Q: The target is a Cro/C1-type HTH DNA-binding domain-containing protein from Bacillota: MVNTRKIRARIVELGLTYEMISGEMKIAKPTISQKINNVRPMRLDEAQKLVQILQIDKKEYAEYFFV

The starting binder is a nanobody: EVQLVESGGGLVQPGGSLRLSCAASGFTIDDYAMYWVRQAPGKGLEWVATILAKSGRIYYVDSVKGRFTISRDNAKKSLYLQMNSLRAEDTAVYYCARRIDGLGGAYPDDPEGFYRGQGTLVTVSS

Predicted structure:
Amino acid sequence: MVNTRKIRARIVELGLTYEMISGEMKIAKPTISQKINNVRPMRLDEAQKLVQILQIDKKEYAEYFFV
Amino acid sequence: EVQLVESGGGLVQPGGSLRLSCAASGFTIDDYAMYWVRQAPGKGLEWVATILAKSGRIYYVDSVKGRFTISRDNAKKSLYLQMNSLRAEDTAVYYCARRIDGLGGAYPDDPEGFYRGQGTLVTVSS
């Protein structure tokens, strides 16, 4: 499971939207929303792309993705 | 107070060009991500382009890539959208936008989380 609130806060902080992330990851916007909200599981490769987009430090990964 | 005023819309033929302007007041334009969104007749809001705060990284919706250019000029407190190779499907009211501070917990894409101006109408028609 992922930390929905922390991920959303980081997205807003950077000025991004689900629409913009959808384009970067080539994943449909509803699917991105579902994965961030724990309706669908996020795969490891997807989490790796997302940490790059959100510029999350390796030492913080657990705070975002392993709750 | 935050104010955004769009201008530069008009009637143009397919293949033509327009440059939209957004006058921003009440904040430093370089300190915020700035967005262009549009609303075609009878449709919902569609995101068009974004320029991020500070870094200036730029994103476009796929349908406008290579045709539209977002830019800003901090000295003039203005955001711009240069629109080239216009098509009929680009017909819409265009809004510039900035996120409202302090909306913790809101979905990032919630239109109620943004300031917008009154909009400027772009009509692409023969």

Where do they meet?

A: Every structure and effect here is predicted, and none rests on measurement. Numbering runs sequentially along each chain, without an antibody scheme.

The site centres on the target's Gly15–Thr17 loop and its flanking helices. The binder's Tyr35 and Arg99 hydrogen-bond to that loop's backbone, while its Trp47, Thr50 and Tyr59 gather around target Met20. CDR3 lies against target Arg8, Ile11, Val12 and Tyr18.

Q: Is G104R, in CDR3, likely to make the binder stickier toward the target?

A: No, binding is predicted to be unchanged. Neither glycine nor arginine keeps hold of the target here, so the starting design remains the parent sequence, the one each candidate is built from and compared with.

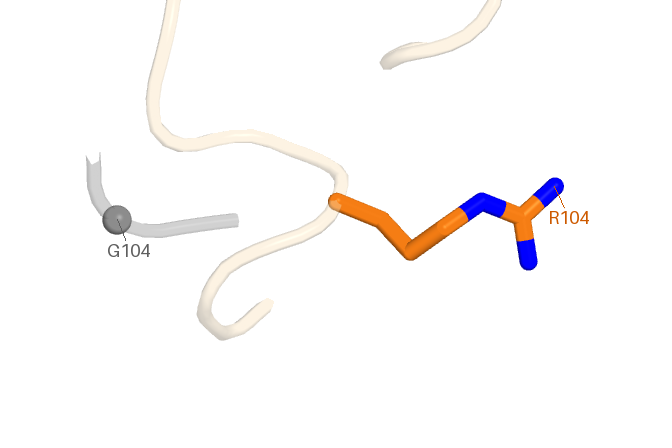
G104R, with the old binder overlaid on the new pose, the old residue gray and the new orange; target residues, otherwise blue, are too distant to draw. Dashes in these pictures mark polar contacts in a single prediction; the text goes by what most predictions agree on, which may be fewer bonds.

Q: A106L, also in CDR3: good idea or bad idea for binding?

A: Neither, really. Predicted binding holds steady. Alanine has no lasting contact with the target, and the larger leucine finds none either. The mutation is set aside.

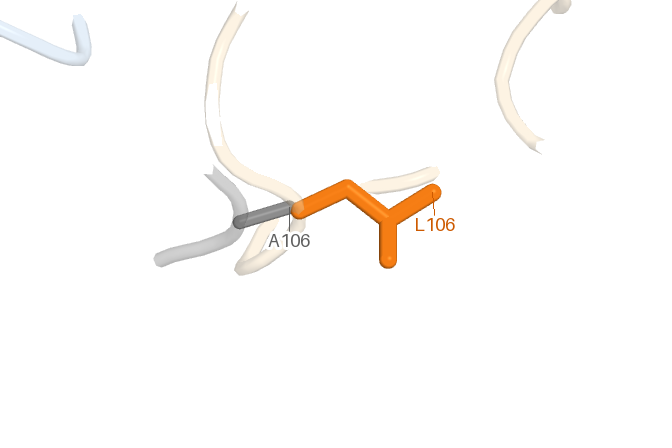
A106L, with no target residue near enough to show.

Q: Explain how P108I, in CDR3, changes binding.

A: It boosts predicted binding. Proline rests on target Arg8, Ile11, Val12 and Tyr18. Isoleucine instead sits against target Thr17 and Glu19, and its backbone hydrogen-bonds to Glu19. Proline lacks a backbone NH and restricts the chain, so replacing it plausibly lets the loop settle differently.

Its neighbours change partners too. Binder Ala106 gains a backbone-to-backbone hydrogen bond with target Tyr18. Binder Tyr107 leaves target Arg8 to lie on Tyr18 and hydrogen-bond to Ser33. Binder Asp109 gives up its contact with target Thr17 and its bond to the Tyr18 backbone. This candidate becomes the parent sequence.

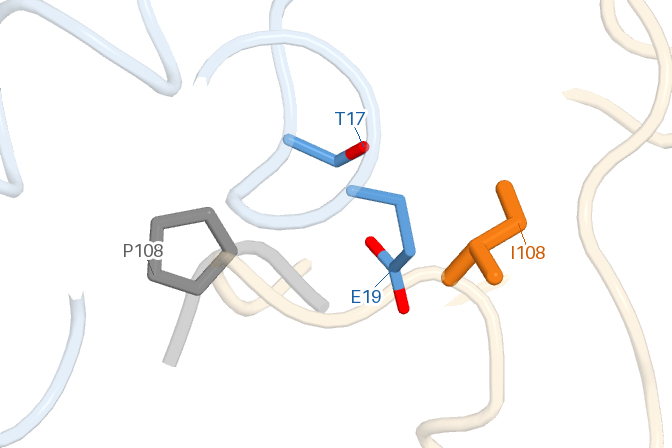
P108I beside target Thr17 and Glu19, with the old binder overlaid on the new pose.

Q: On this parent sequence, is A106L likely to make the binder stickier?

A: Yes, it is predicted to be stickier. Leucine keeps alanine's backbone bond and packing with target Tyr18, and also reaches target Arg8, Ile11 and Val12, the largely nonpolar patch that proline vacated. The same mutation does nothing before P108I, which suggests that the loop must first bring this position within reach. A106L is carried forward.

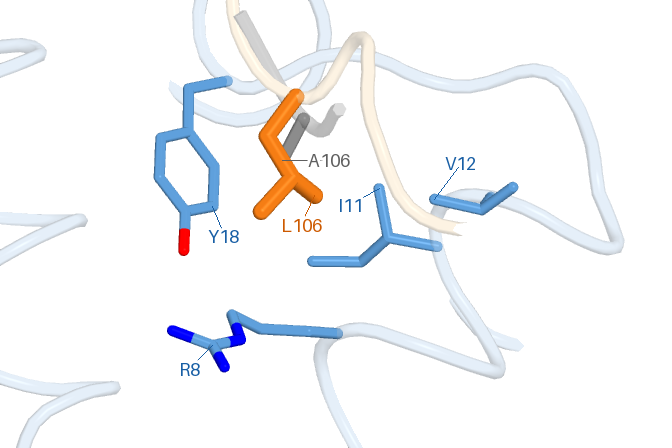
A106L with target Arg8, Ile11, Val12 and Tyr18.

Q: G104R with G105S, both in CDR3: good idea or bad idea?

A: Bad idea; predicted binding drops. Arginine leans on target Val12, which glycine only grazed, and position 105 trades a faint touch on target Leu16 and Thr17 for one on Val12. Binder Ala33 and Tyr35 gain contacts with target Gly15 and Met20 respectively, but binder Leu106 loses Val12. The loop may need glycine's flexibility, though this pair cannot show which mutation is responsible. The parent sequence stays.

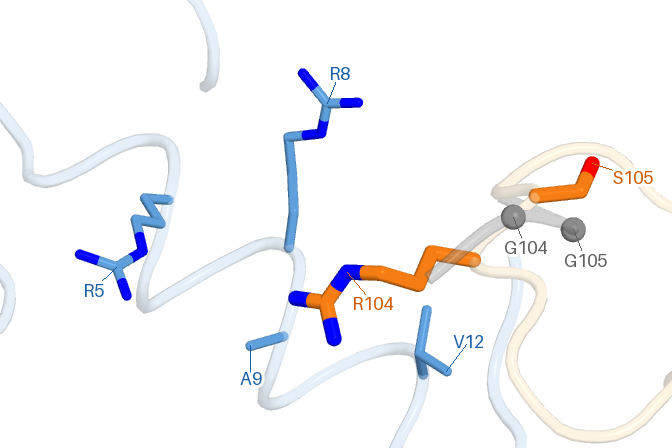
G104R and G105S with target Arg5, Arg8, Ala9 and Val12.

Q: Briefly, how does L103R, in CDR3, change binding?

A: It leaves predicted binding as is. Leucine only brushes target Val12 and arginine makes no stable contact, so there seems little to lose. It is not kept.

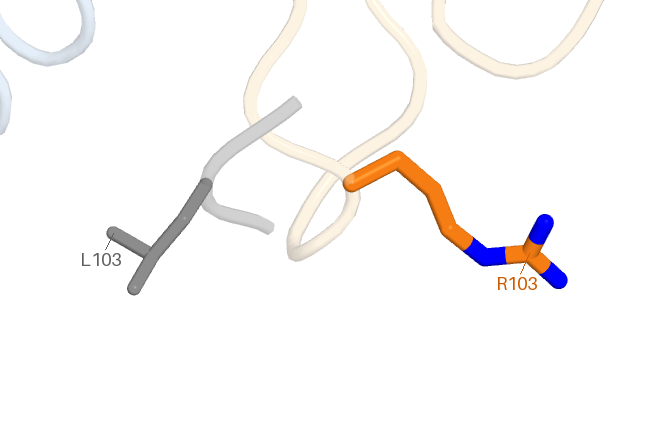
L103R, with the old binder overlaid on the new pose and no target residue close enough to draw.

Q: Is R99T, near the start of CDR3, likely to make the binder stickier?

A: No, it is predicted to be far less sticky. Arginine lies against target Val12 and hydrogen-bonds to the backbone of target Leu16. Threonine does neither, probably because it is too short to span the gap. The binder keeps Arg99.

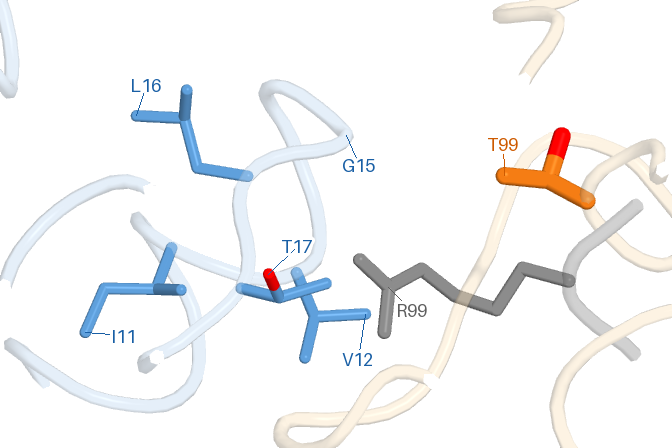
R99T with target Ile11, Val12, Gly15, Leu16 and Thr17.

Q: Y35F in CDR1 with L106Y in CDR3: good idea or bad idea?

A: Bad idea; predicted binding drops sharply. The candidate cannot be placed reliably on the target, so its contacts are unknown. Phenylalanine lacks the hydroxyl that presumably bonds to the backbone of target Gly15, and tyrosine may be too bulky for leucine's place by target Ile11 and Tyr18. Either could be responsible, and both are dropped.

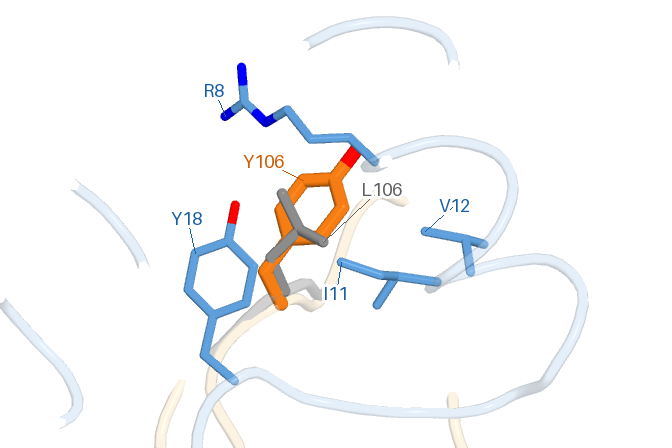
L106Y with target Arg8, Ile11, Val12 and Tyr18.

Q: What does D30G, in CDR1, do to binding?

A: It leaves computed binding where it is. Neither aspartate nor glycine engages the target, and the parent sequence stands.

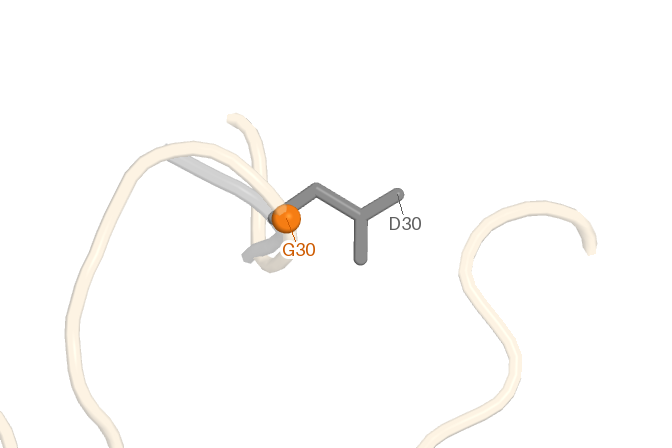
D30G, with no target residue within drawing distance.

Q: Is R99Q, in CDR3, likely to make the binder stickier?

A: No, it is expected to be less sticky. Glutamine hydrogen-bonds to the backbone of target Val12, but loses arginine's packing on that residue and its bond to target Leu16. Retaining some contact may be why it costs less than threonine. Arg99 stays in the binder.

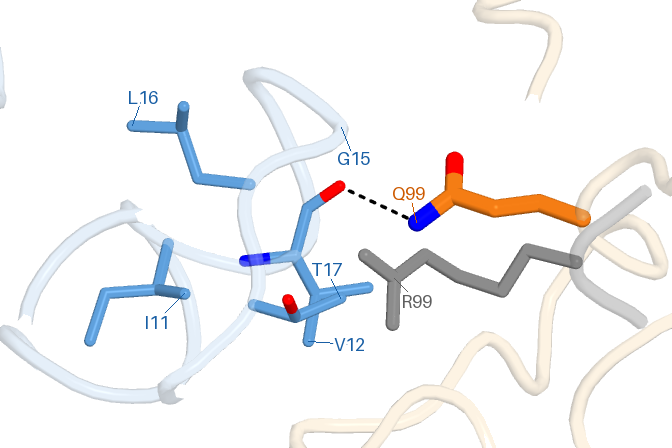
R99Q with target Ile11, Val12, Gly15, Leu16 and Thr17.

Q: L52I in CDR2 with I108L in CDR3: good or bad for binding?

A: Bad; predicted binding falls steeply. Binder position 52 keeps target Gly15 but loses Leu16. Position 108 keeps its packing and backbone bond with target Glu19 and adds Thr17, while binder Leu106 slips off target Val12. Both mutations merely move a side-chain branch, so shape may matter, but these modest contact changes do not explain so large a loss. Neither is kept.

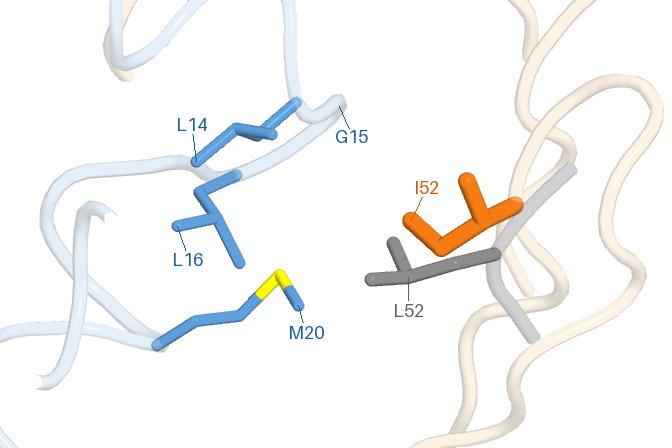
L52I with target Leu14, Gly15, Leu16 and Met20.

Q: How does G104R alone change binding on the current parent sequence?

A: It leaves predicted binding as is. Arginine, like glycine, only skims target Val12, and binder Lys65 no longer sits near the similarly charged target Lys26. This points to G105S, alone or in combination, as the source of that earlier pair's loss. The parent sequence is unchanged.

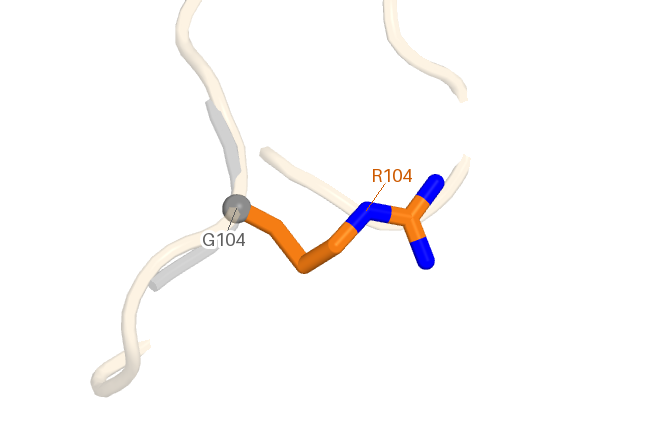
G104R, with no target residue near enough to show.

Q: Is Y107T, in CDR3, likely to make the binder stickier?

A: No, modelled binding is about the same. Tyrosine lies against target Tyr18 and Lys29 and hydrogen-bonds to target Ser33. Threonine retains only the Tyr18 contact, suggesting that the other two are dispensable here. It is not adopted.

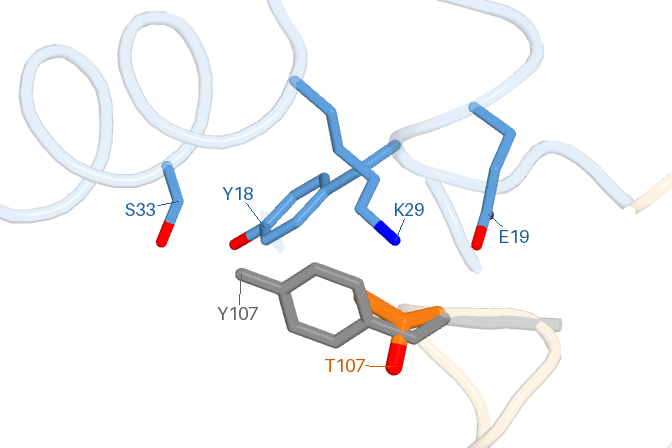
Y107T with target Tyr18, Glu19, Lys29 and Ser33.

Q: L103S with G104R, both in CDR3: good idea or bad idea?

A: Good idea; predicted affinity rises. Both positions still only graze target Val12, with arginine also brushing target Ala9. Elsewhere, binder Ala33 gains packing on target Gly15, and binder Tyr35 on target Met20. The binder loses the hydrogen bonds from Arg99 to target Leu16 and from Tyr107 to target Ser33, along with Leu106's contact with target Val12.

These exchanges do not clearly explain the gain. Since G104R alone is neutral, L103S appears to matter, by itself or together with it. Both enter the parent sequence.

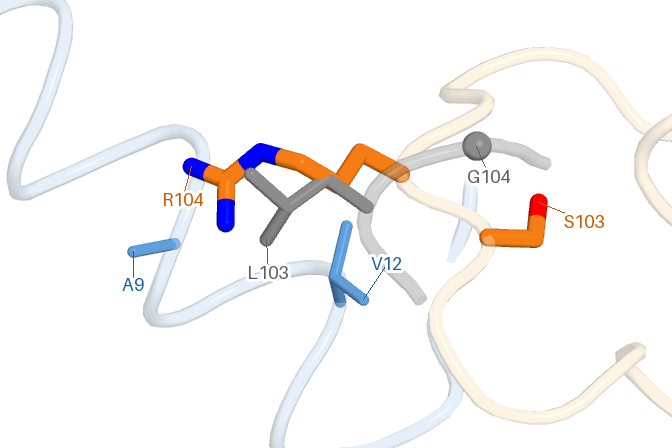
L103S and G104R near target Ala9 and Val12, with the old binder overlaid on the new pose.

Q: Explain briefly how Y107S, in CDR3, changes binding.

A: It erodes predicted binding. Tyrosine rests on target Tyr18 and Lys29, whereas serine scarcely reaches them or Glu19. Binder Ala33, Tyr35 and Leu52 also lose their respective contacts with target Gly15, Met20 and Leu16. Given that the previous parent sequence tolerates threonine, this position may simply need enough bulk to press on Tyr18. Tyrosine stays.

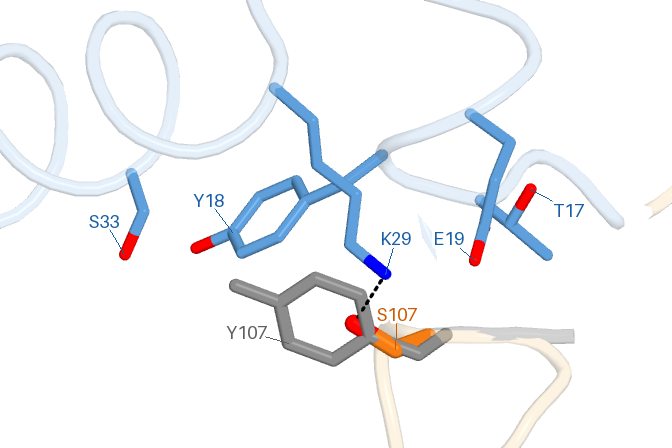
Y107S with target Thr17, Tyr18, Glu19, Lys29 and Ser33.

Q: Are R57Y in CDR2 and Y107W in CDR3 together likely to make the binder stickier?

A: No, predicted binding is unchanged. Position 57 loses arginine's glancing contacts with target Gln52, Ile53 and Gln55. Tryptophan keeps target Tyr18 and Lys29 and spreads onto Glu19 and Ser33. The mutations could each be neutral or could cancel, and neither is carried forward.

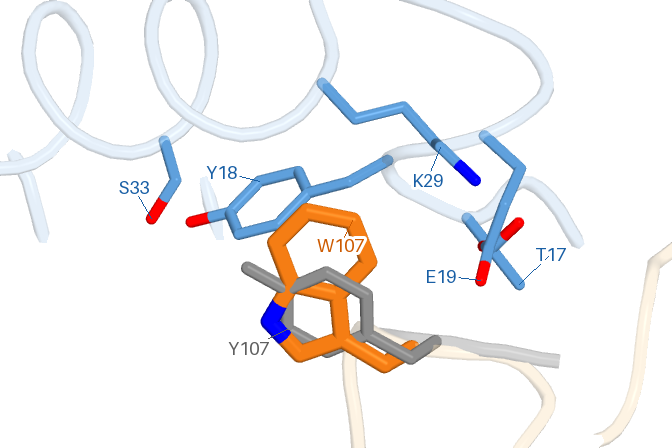
Y107W with target Thr17, Tyr18, Glu19, Lys29 and Ser33.

Q: Y59N in CDR2 with L106E in CDR3: good idea or bad idea?

A: Bad idea; predicted binding drops a long way, and no trustworthy bound arrangement emerges. In the parent sequence, Tyr59 covers target Leu16, Met20 and Glu24, and Leu106 covers target Arg8, Ile11 and Tyr18. Asparagine offers less surface, and glutamate would bring a charge onto a mostly nonpolar patch. Either could account for the loss, and the pair is discarded.

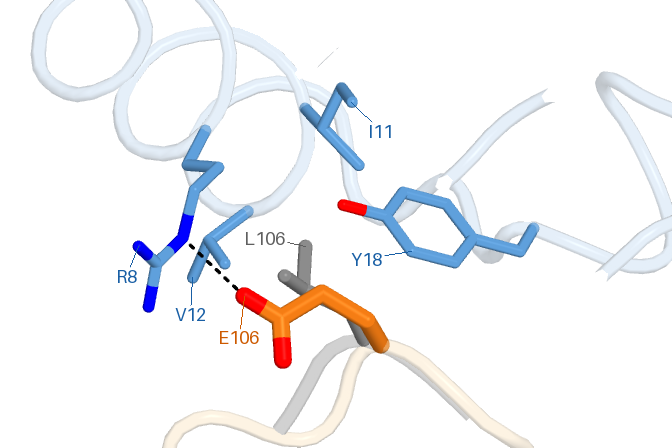
L106E with target Arg8, Ile11, Val12 and Tyr18.

Q: Which design comes out best overall?

A: The one carrying L103S, G104R, A106L and P108I. It is predicted to bind far better than the start, with a confidently modelled interface. Its sequence is: EVQLVESGGGLVQPGGSLRLSCAASGFTIDDYAMYWVRQAPGKGLEWVATILAKSGRIYYVDSVKGRFTISRDNAKKSLYLQMNSLRAEDTAVYYCARRIDGSRGLYIDDPEGFYRGQGTLVTVSS

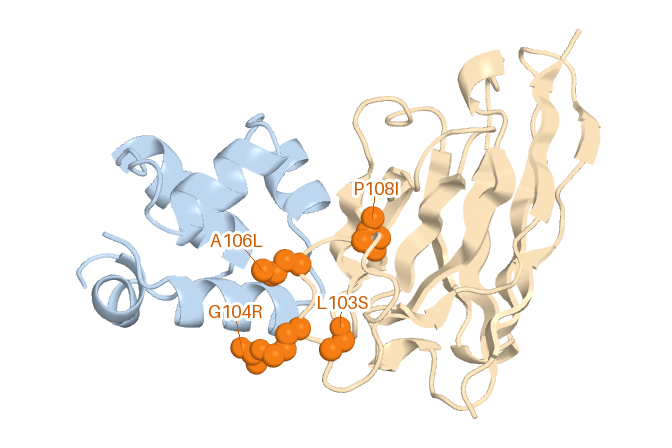
The final complex, with the target pale blue, the binder pale orange and the side chains that differ from the start as orange spheres.

Q: What does this target want from a binder?

A: The predictions favor a CDR3 whose backbone hydrogen-bonds to target Tyr18 and Glu19. That goes with isoleucine in place of proline at binder position 108 and, once that is present, leucine at 106 against target Arg8, Ile11 and Tyr18. They also favor a long arginine at 99 reaching target Val12, enough bulk at 107 to rest on Tyr18, and the binder's Ser103 and Arg104 as a pair.

Around target Gly15, Leu16 and Met20, the modelled interface is carried by the binder's aromatic Tyr35, Trp47 and Tyr59 and its smaller Ala33, Thr50 and Leu52, though none is varied alone.

The predictions argue against shorter side chains at 99 and serine at 107. They also disfavor four pairs, each judged only as a whole: G104R with G105S, Y35F with L106Y, L52I with I108L, and Y59N with L106E.